# Mutations in a minibinder against a Calycomorphotria hydatis protein

The target was the carboxypeptidase regulatory-like domain-containing protein from Calycomorphotria hydatis.

Target sequence: MRYRLVCILLFMLAASGCGKGGPAQYAIHGQITYKGEPVPSGLIRFQPDKEAGNDWKSRATPILNGKYTLSSSNGVIGGPYEVIVFGHDGVPIEGSEGTNTMGTPLFDAYQQKVELPQSSTTLDIEVPAE

Starting binder sequence: DDEDMEDLLDEMEQQLSAEIDKSDEEEIKKYPIIYNFFINELPKLKLSKKLRKRYKKMKKKLKKKYKKFKAAQ

This is the structural model for those sequences.
């Protein structure tokens, strides 16, 4: 009776907060490299593959010194995604809109299909040198 | 596709409109990157006439916010 009452209360509270507000969200982090080097600056986008049945929201987060992080509060779900990487050299450019600290693109936007687990995970990406 | 680009604009608006926790060093470092992508890279993407109009409205508002952020640095 002790464990069942505690489990029911905890499950009901957790389910009420999470289950009614949408699917469970997970954190994801990793490293982005190009030609074996960390991408200095950029953006990584997680686009749900809606044709494959993932009806979640697009997420995006900066790449800093080759690293990115999405928290579970603004995370991904399990299932098919297309990941899109924008990588830049981090060398500041002065322009009409002010200083662009991202710098010049290193490559055309790189796209990769992935299947994400129903858990927090690490996804490292080496952008092909092509 | 227009749905994917609208999702991207939604994400940019959410992140760039949020209050910045000045005690959070990670937020301080990330905000300029998101802003610079929005200003310098996002216009290079193919946006429908509807979304380009939305982008221009967002840009006016978010440049004002970024100017305040820079002044506080």

All structures and binding outcomes were computed, and none was checked by experiment.

## Mutant I33N/K63Q

In silico, changing the binder from I to N at position 33 and K to Q at position 63 sharply lowered affinity. I33 had rested against target P62, L64 and M102, and K63 had formed a salt bridge with target E97. The mutant could not be placed reliably, perhaps because it gave up both hydrophobic contact and charge pairing.

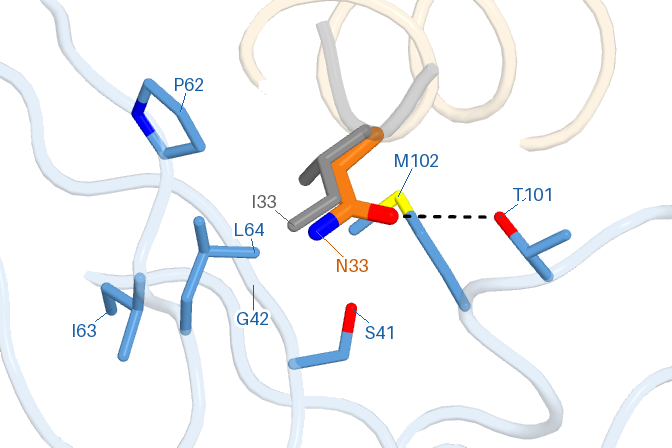
I to N at position 33 near target P62, L64 and M102, with the old side chain gray, the new one orange and target residues blue. In every panel, a dashed line is a polar contact in that particular model; the text goes by what most predictions agree on, which may be fewer bonds.

## Mutant E11Y/I33F

Compared with the parent sequence, E to Y at position 11 with I to F at position 33 was computed to be strongly negative for binding. Y11 hydrogen-bonded to the backbone of target A60 but lacked the salt bridge to target R59. F33 touched target S41 and L64, leaving P62 and M102, which suggested a poorer fit for the ring. Binder D7 and Q15 also lost polar contacts.

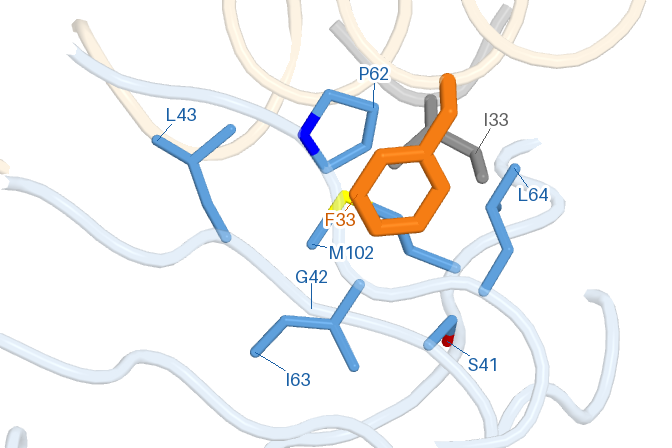
I to F at position 33, with target S41, P62, L64 and M102.

## Mutant E41D/K59I/K63V

The predicted effect of E to D at position 41, K to I at position 59 and K to V at position 63 was highly unfavorable. No dependable complex emerged. Binder E41 had touched target H88, and both lysines had paired with target E97, a carboxylate that hydrophobic side chains cannot complement.

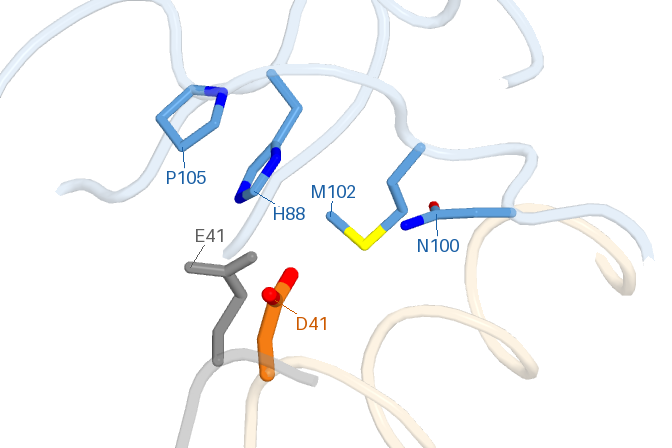
E to D at position 41, with target H88 and P105.

## Mutant N36R/K59H

The binder was changed from N to R at position 36 and K to H at position 59, and modelled binding declined steeply. N36 had lain against target N100 and M102 and hydrogen-bonded to T101. Arginine may have been too long there, and mostly neutral histidine a poor partner for target E97, although the mutant's placement was too uncertain to tell.

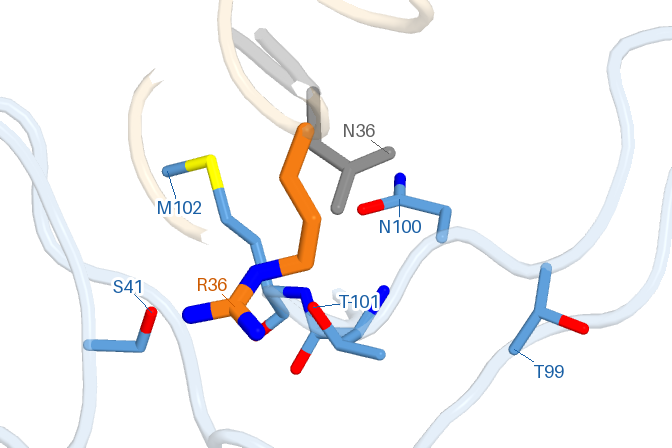
N to R at position 36, overlaid on the earlier design's pose, with target N100, T101 and M102.

## Mutant D7Y/L8Y/I39R

Predicted affinity was severely compromised by D to Y at position 7, L to Y at position 8 and I to R at position 39. D7 had paired with target K50, L8 had touched target R45, and I39 had touched target E97. Arginine could in principle pair with that glutamate, but no reliable binding mode was found, and the cause remained unresolved.

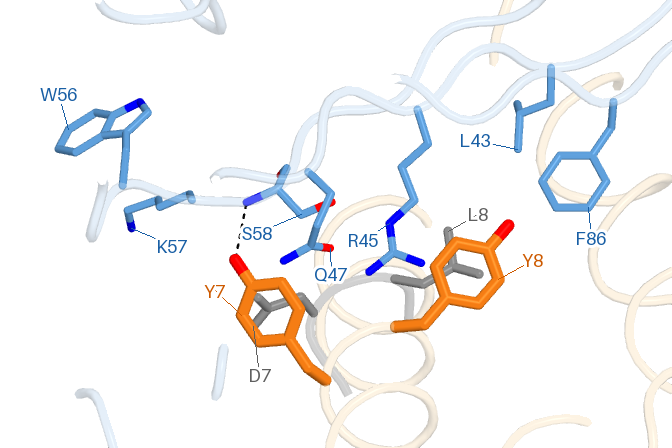
D to Y at position 7 and L to Y at position 8, with target L43, R45 and S58.

## Mutant Q15L/N36P/E41S

In this model, Q to L at position 15, N to P at position 36 and E to S at position 41 left the binder much worse at binding. Its position on the target became uncertain. Leucine could not reproduce the hydrogen bond from Q15 to the backbone of target A60, proline probably disturbed the second helix, and serine may have fallen short of target H88.

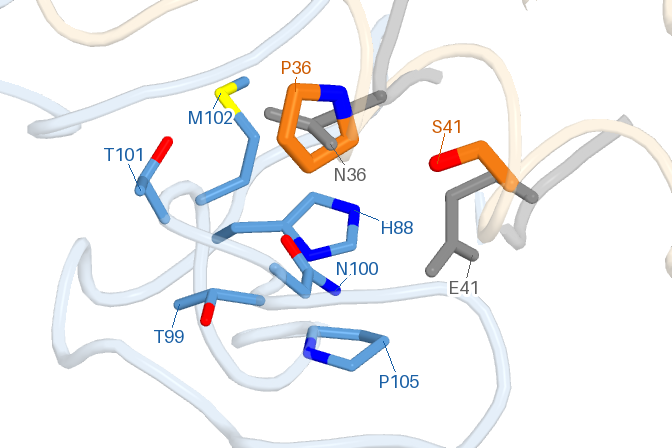
N to P at position 36 and E to S at position 41, with target H88, N100 and T101.

## Mutant D4I/K30R

In silico, D to I at position 4 with K to R at position 30 lowered affinity. I4 kept a backbone hydrogen bond to target R45 but lost all contact with target Q47, and binder D7 lost its salt bridge to target K50. R30 touched target P62 as lysine had, so the visible losses lay in the first helix.

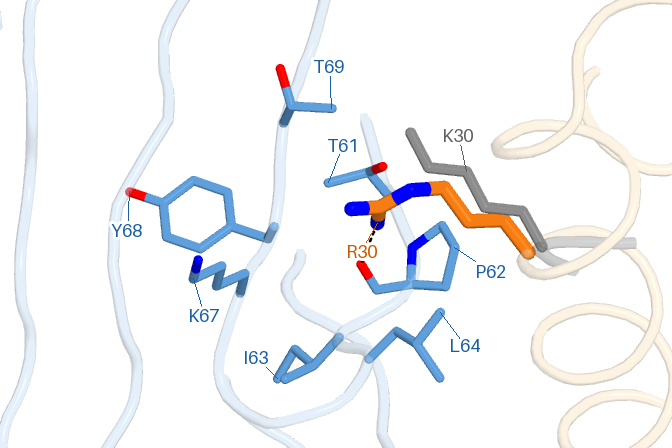
K to R at position 30, with target T61, P62 and L64.

## Mutant N40D/E41G/K63I

Against the parent sequence, N to D at position 40, E to G at position 41 and K to I at position 63 were computed to harm binding greatly. The complex was poorly defined. N40 had contacted target N100, and an acid there may have been repelled by nearby target E97, which also lost a lysine partner. Glycine left no side chain for target H88.

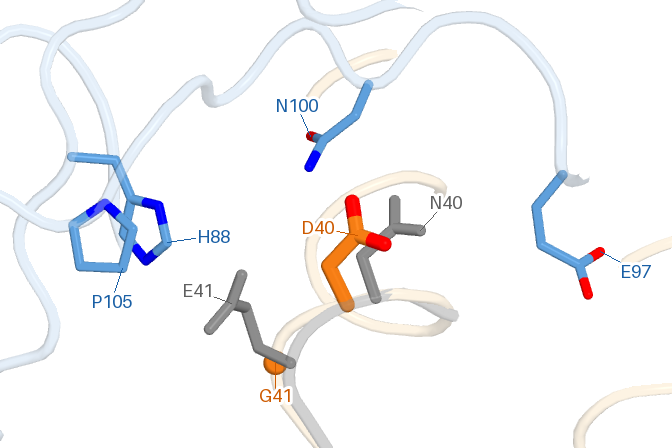
N to D at position 40 and E to G at position 41, overlaid on the earlier design's pose, with target H88, E97 and N100.

## Mutant E11G/K59F

The predicted effect of E to G at position 11 and K to F at position 59 was strongly unfavorable. The salt bridges to target R59 and E97 disappeared, and the binder shifted. G11 made a backbone hydrogen bond to target N74, while F59 had no stable partner. New contacts with target K57, A60 and T69 apparently did not compensate.

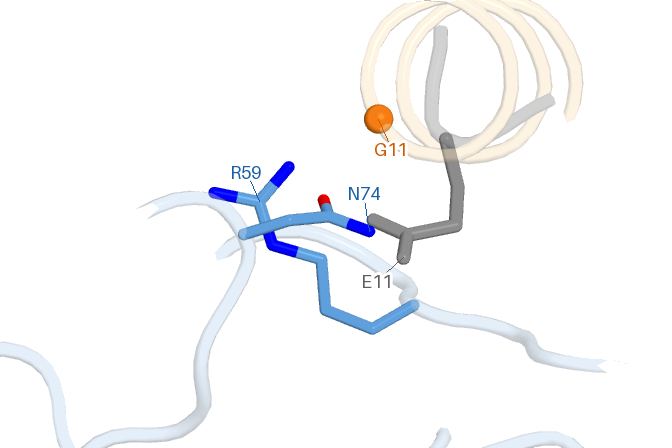
E to G at position 11, with the old binder overlaid on the new pose, near target R59 and N74.

## Mutant N36S/N40H/L45M

The binder was changed from N to S at position 36, N to H at position 40 and L to M at position 45, and modelled binding improved. S36 preserved the contacts of N36 and added a hydrogen bond to the backbone of target T101. Binder P32 also bonded to that residue, suggesting that the smaller serine let the target loop sit closer.

H40 touched target E97 as well as N100. In a binder loop, flexible M45 reached target F86, whereas leucine had made no lasting contact. The contributions could not be separated, and this mutant became the parent sequence.

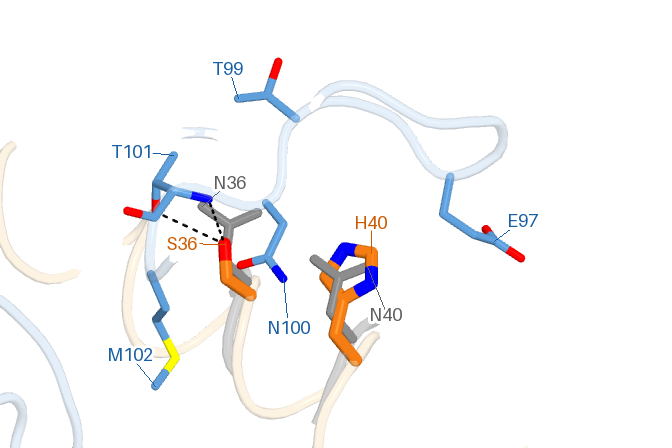
N to S at position 36 and N to H at position 40, with target E97, N100 and T101.

## Mutant D7Y/F37S/I39L

Predicted affinity was badly compromised by D to Y at position 7, F to S at position 37 and I to L at position 39. No convincing complex formed. F37 had covered target L43, F86 and M102, a hydrophobic patch that serine was unlikely to fill. Tyrosine also removed the charge that had paired with target K50.

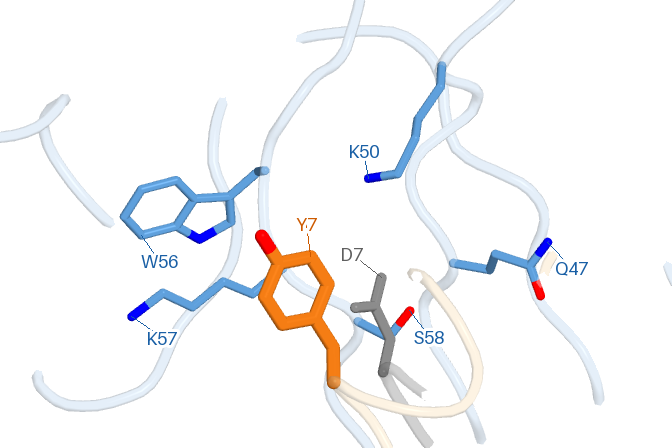
D to Y at position 7, with target K50 and S58.

## Mutant D7L/I33F

In this model, D to L at position 7 with I to F at position 33 left the binder worse at binding. L7 only grazed target R45 and S58 and could not pair with K50. F33 contacted target P62, L64 and T101 but again missed M102, consistent with isoleucine fitting better. Binder P32 lost its bond to target T101, although binder K30 gained bonds to target T61 and T69.

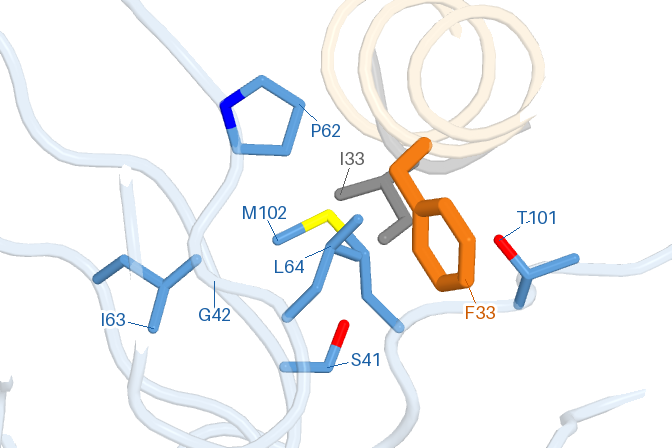
I to F at position 33, with target P62, L64, T101 and M102.

## Mutant E11Q/Q14S/F37W

In silico, E to Q at position 11, Q to S at position 14 and F to W at position 37 scarcely altered affinity. Q11 traded the salt bridge to target R59 for a hydrogen bond to the A60 backbone, and S14 lost target N74. W37 retained the hydrophobic patch and reached target R45, possibly offsetting those losses. The parent sequence was kept.

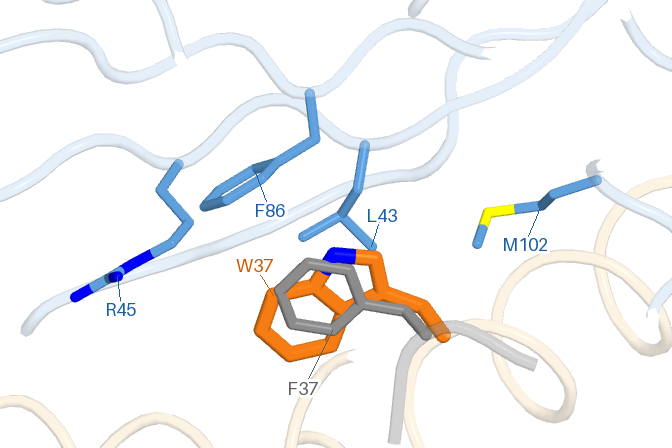
F to W at position 37, with target L43, R45, F86 and M102.

## Mutant E11S/I39Y

Relative to the parent sequence, E to S at position 11 with I to Y at position 39 was computed to be essentially neutral for binding. S11 bonded to the backbone of target A60, Y39 hydrogen-bonded to target E97, and binder D4 replaced D7 as the partner of target K50. The salt bridge to target R59 again seemed replaceable. Neither mutation was retained.

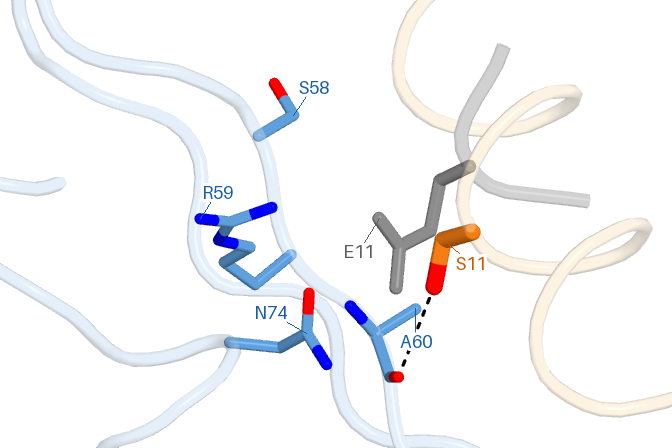
E to S at position 11, with target R59 and A60.

## Mutant D4Q/K30L/F37V

The predicted effect of D to Q at position 4, K to L at position 30 and F to V at position 37 was very unfavorable. Q4 touched target Q47 but lost its hydrogen bonds, while L30 added contact with target L64. Both V37 and binder M45 failed to reach target F86, suggesting that valine was too small for the patch.

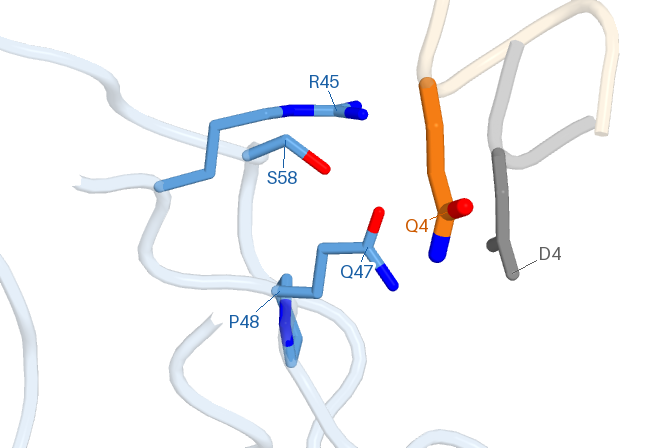
D to Q at position 4, with target R45 and Q47.

## Mutant L8F/K30N

The binder was changed from L to F at position 8 and K to N at position 30, and modelled binding improved. F8 kept the contact with target R45 and extended to L43, plausibly enlarging the hydrophobic area beside binder F37. N30 still touched target P62. Neither mutation was tested alone, and both entered the parent sequence.

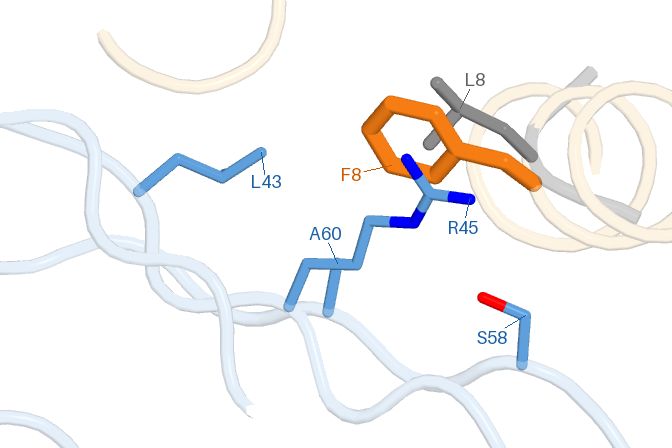
L to F at position 8, with target L43 and R45.

## Mutant K22L/M58I

Predicted affinity was effectively unaltered by K to L at position 22 and M to I at position 58. Neither position, in a binder loop and the third helix respectively, engaged the target consistently before or after. The parent sequence was kept.

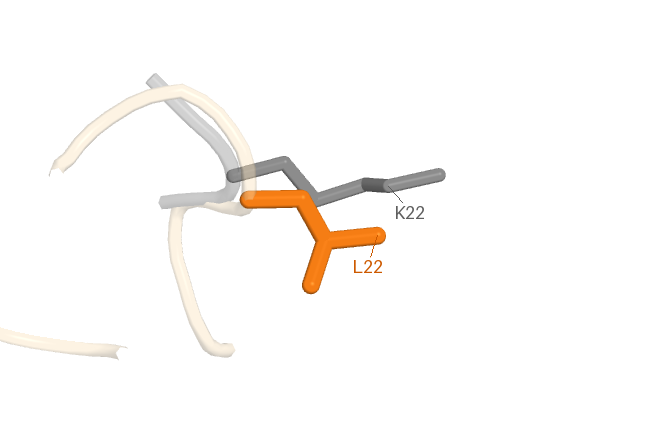
K to L at position 22, with no target residue near enough to be drawn.

## Final design and target preferences

The best design carried F8, N30, S36, H40 and M45. It was predicted to bind better than the starting binder, with a confidently modelled interface.

Final sequence: DDEDMEDFLDEMEQQLSAEIDKSDEEEIKNYPIIYSFFIHELPKMKLSKKLRKRYKKMKKKLKKKYKKFKAAQ

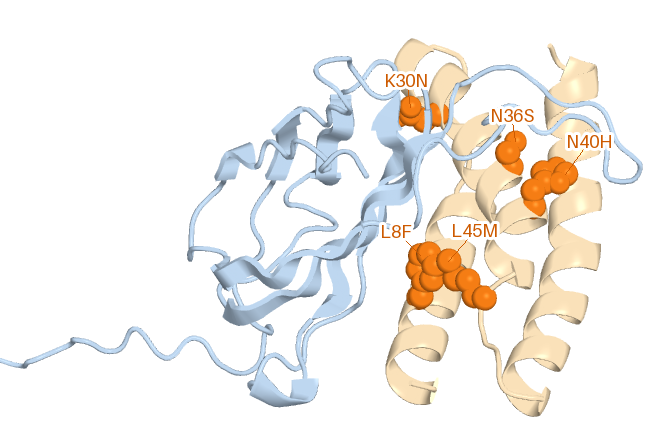
The final complex, with the target pale blue, the binder pale orange and side chains that differ from the start as orange spheres.

Because mutations always came in groups, preferences at single positions remained inferences. The predictions favored hydrophobic coverage of the target's strands: a large aromatic at binder position 37 over target L43, F86 and M102, flanked by F8 and M45, and isoleucine at position 33 against target P62, L64 and M102.

Along the target loop from E97 to M102, they favored a small hydrogen-bonding residue at binder position 36, histidine at 40, and lysines at 59 and 63 facing target E97. The first helix was best served by acids at positions 4 and 7 near target Q47 and K50, while position 11 tolerated glutamate, glutamine or serine.

The predictions argued against shrinking binder F37, placing asparagine or phenylalanine at position 33, arginine or proline at 36, shortening binder E41, or removing the charges at 4, 7, 59 and 63.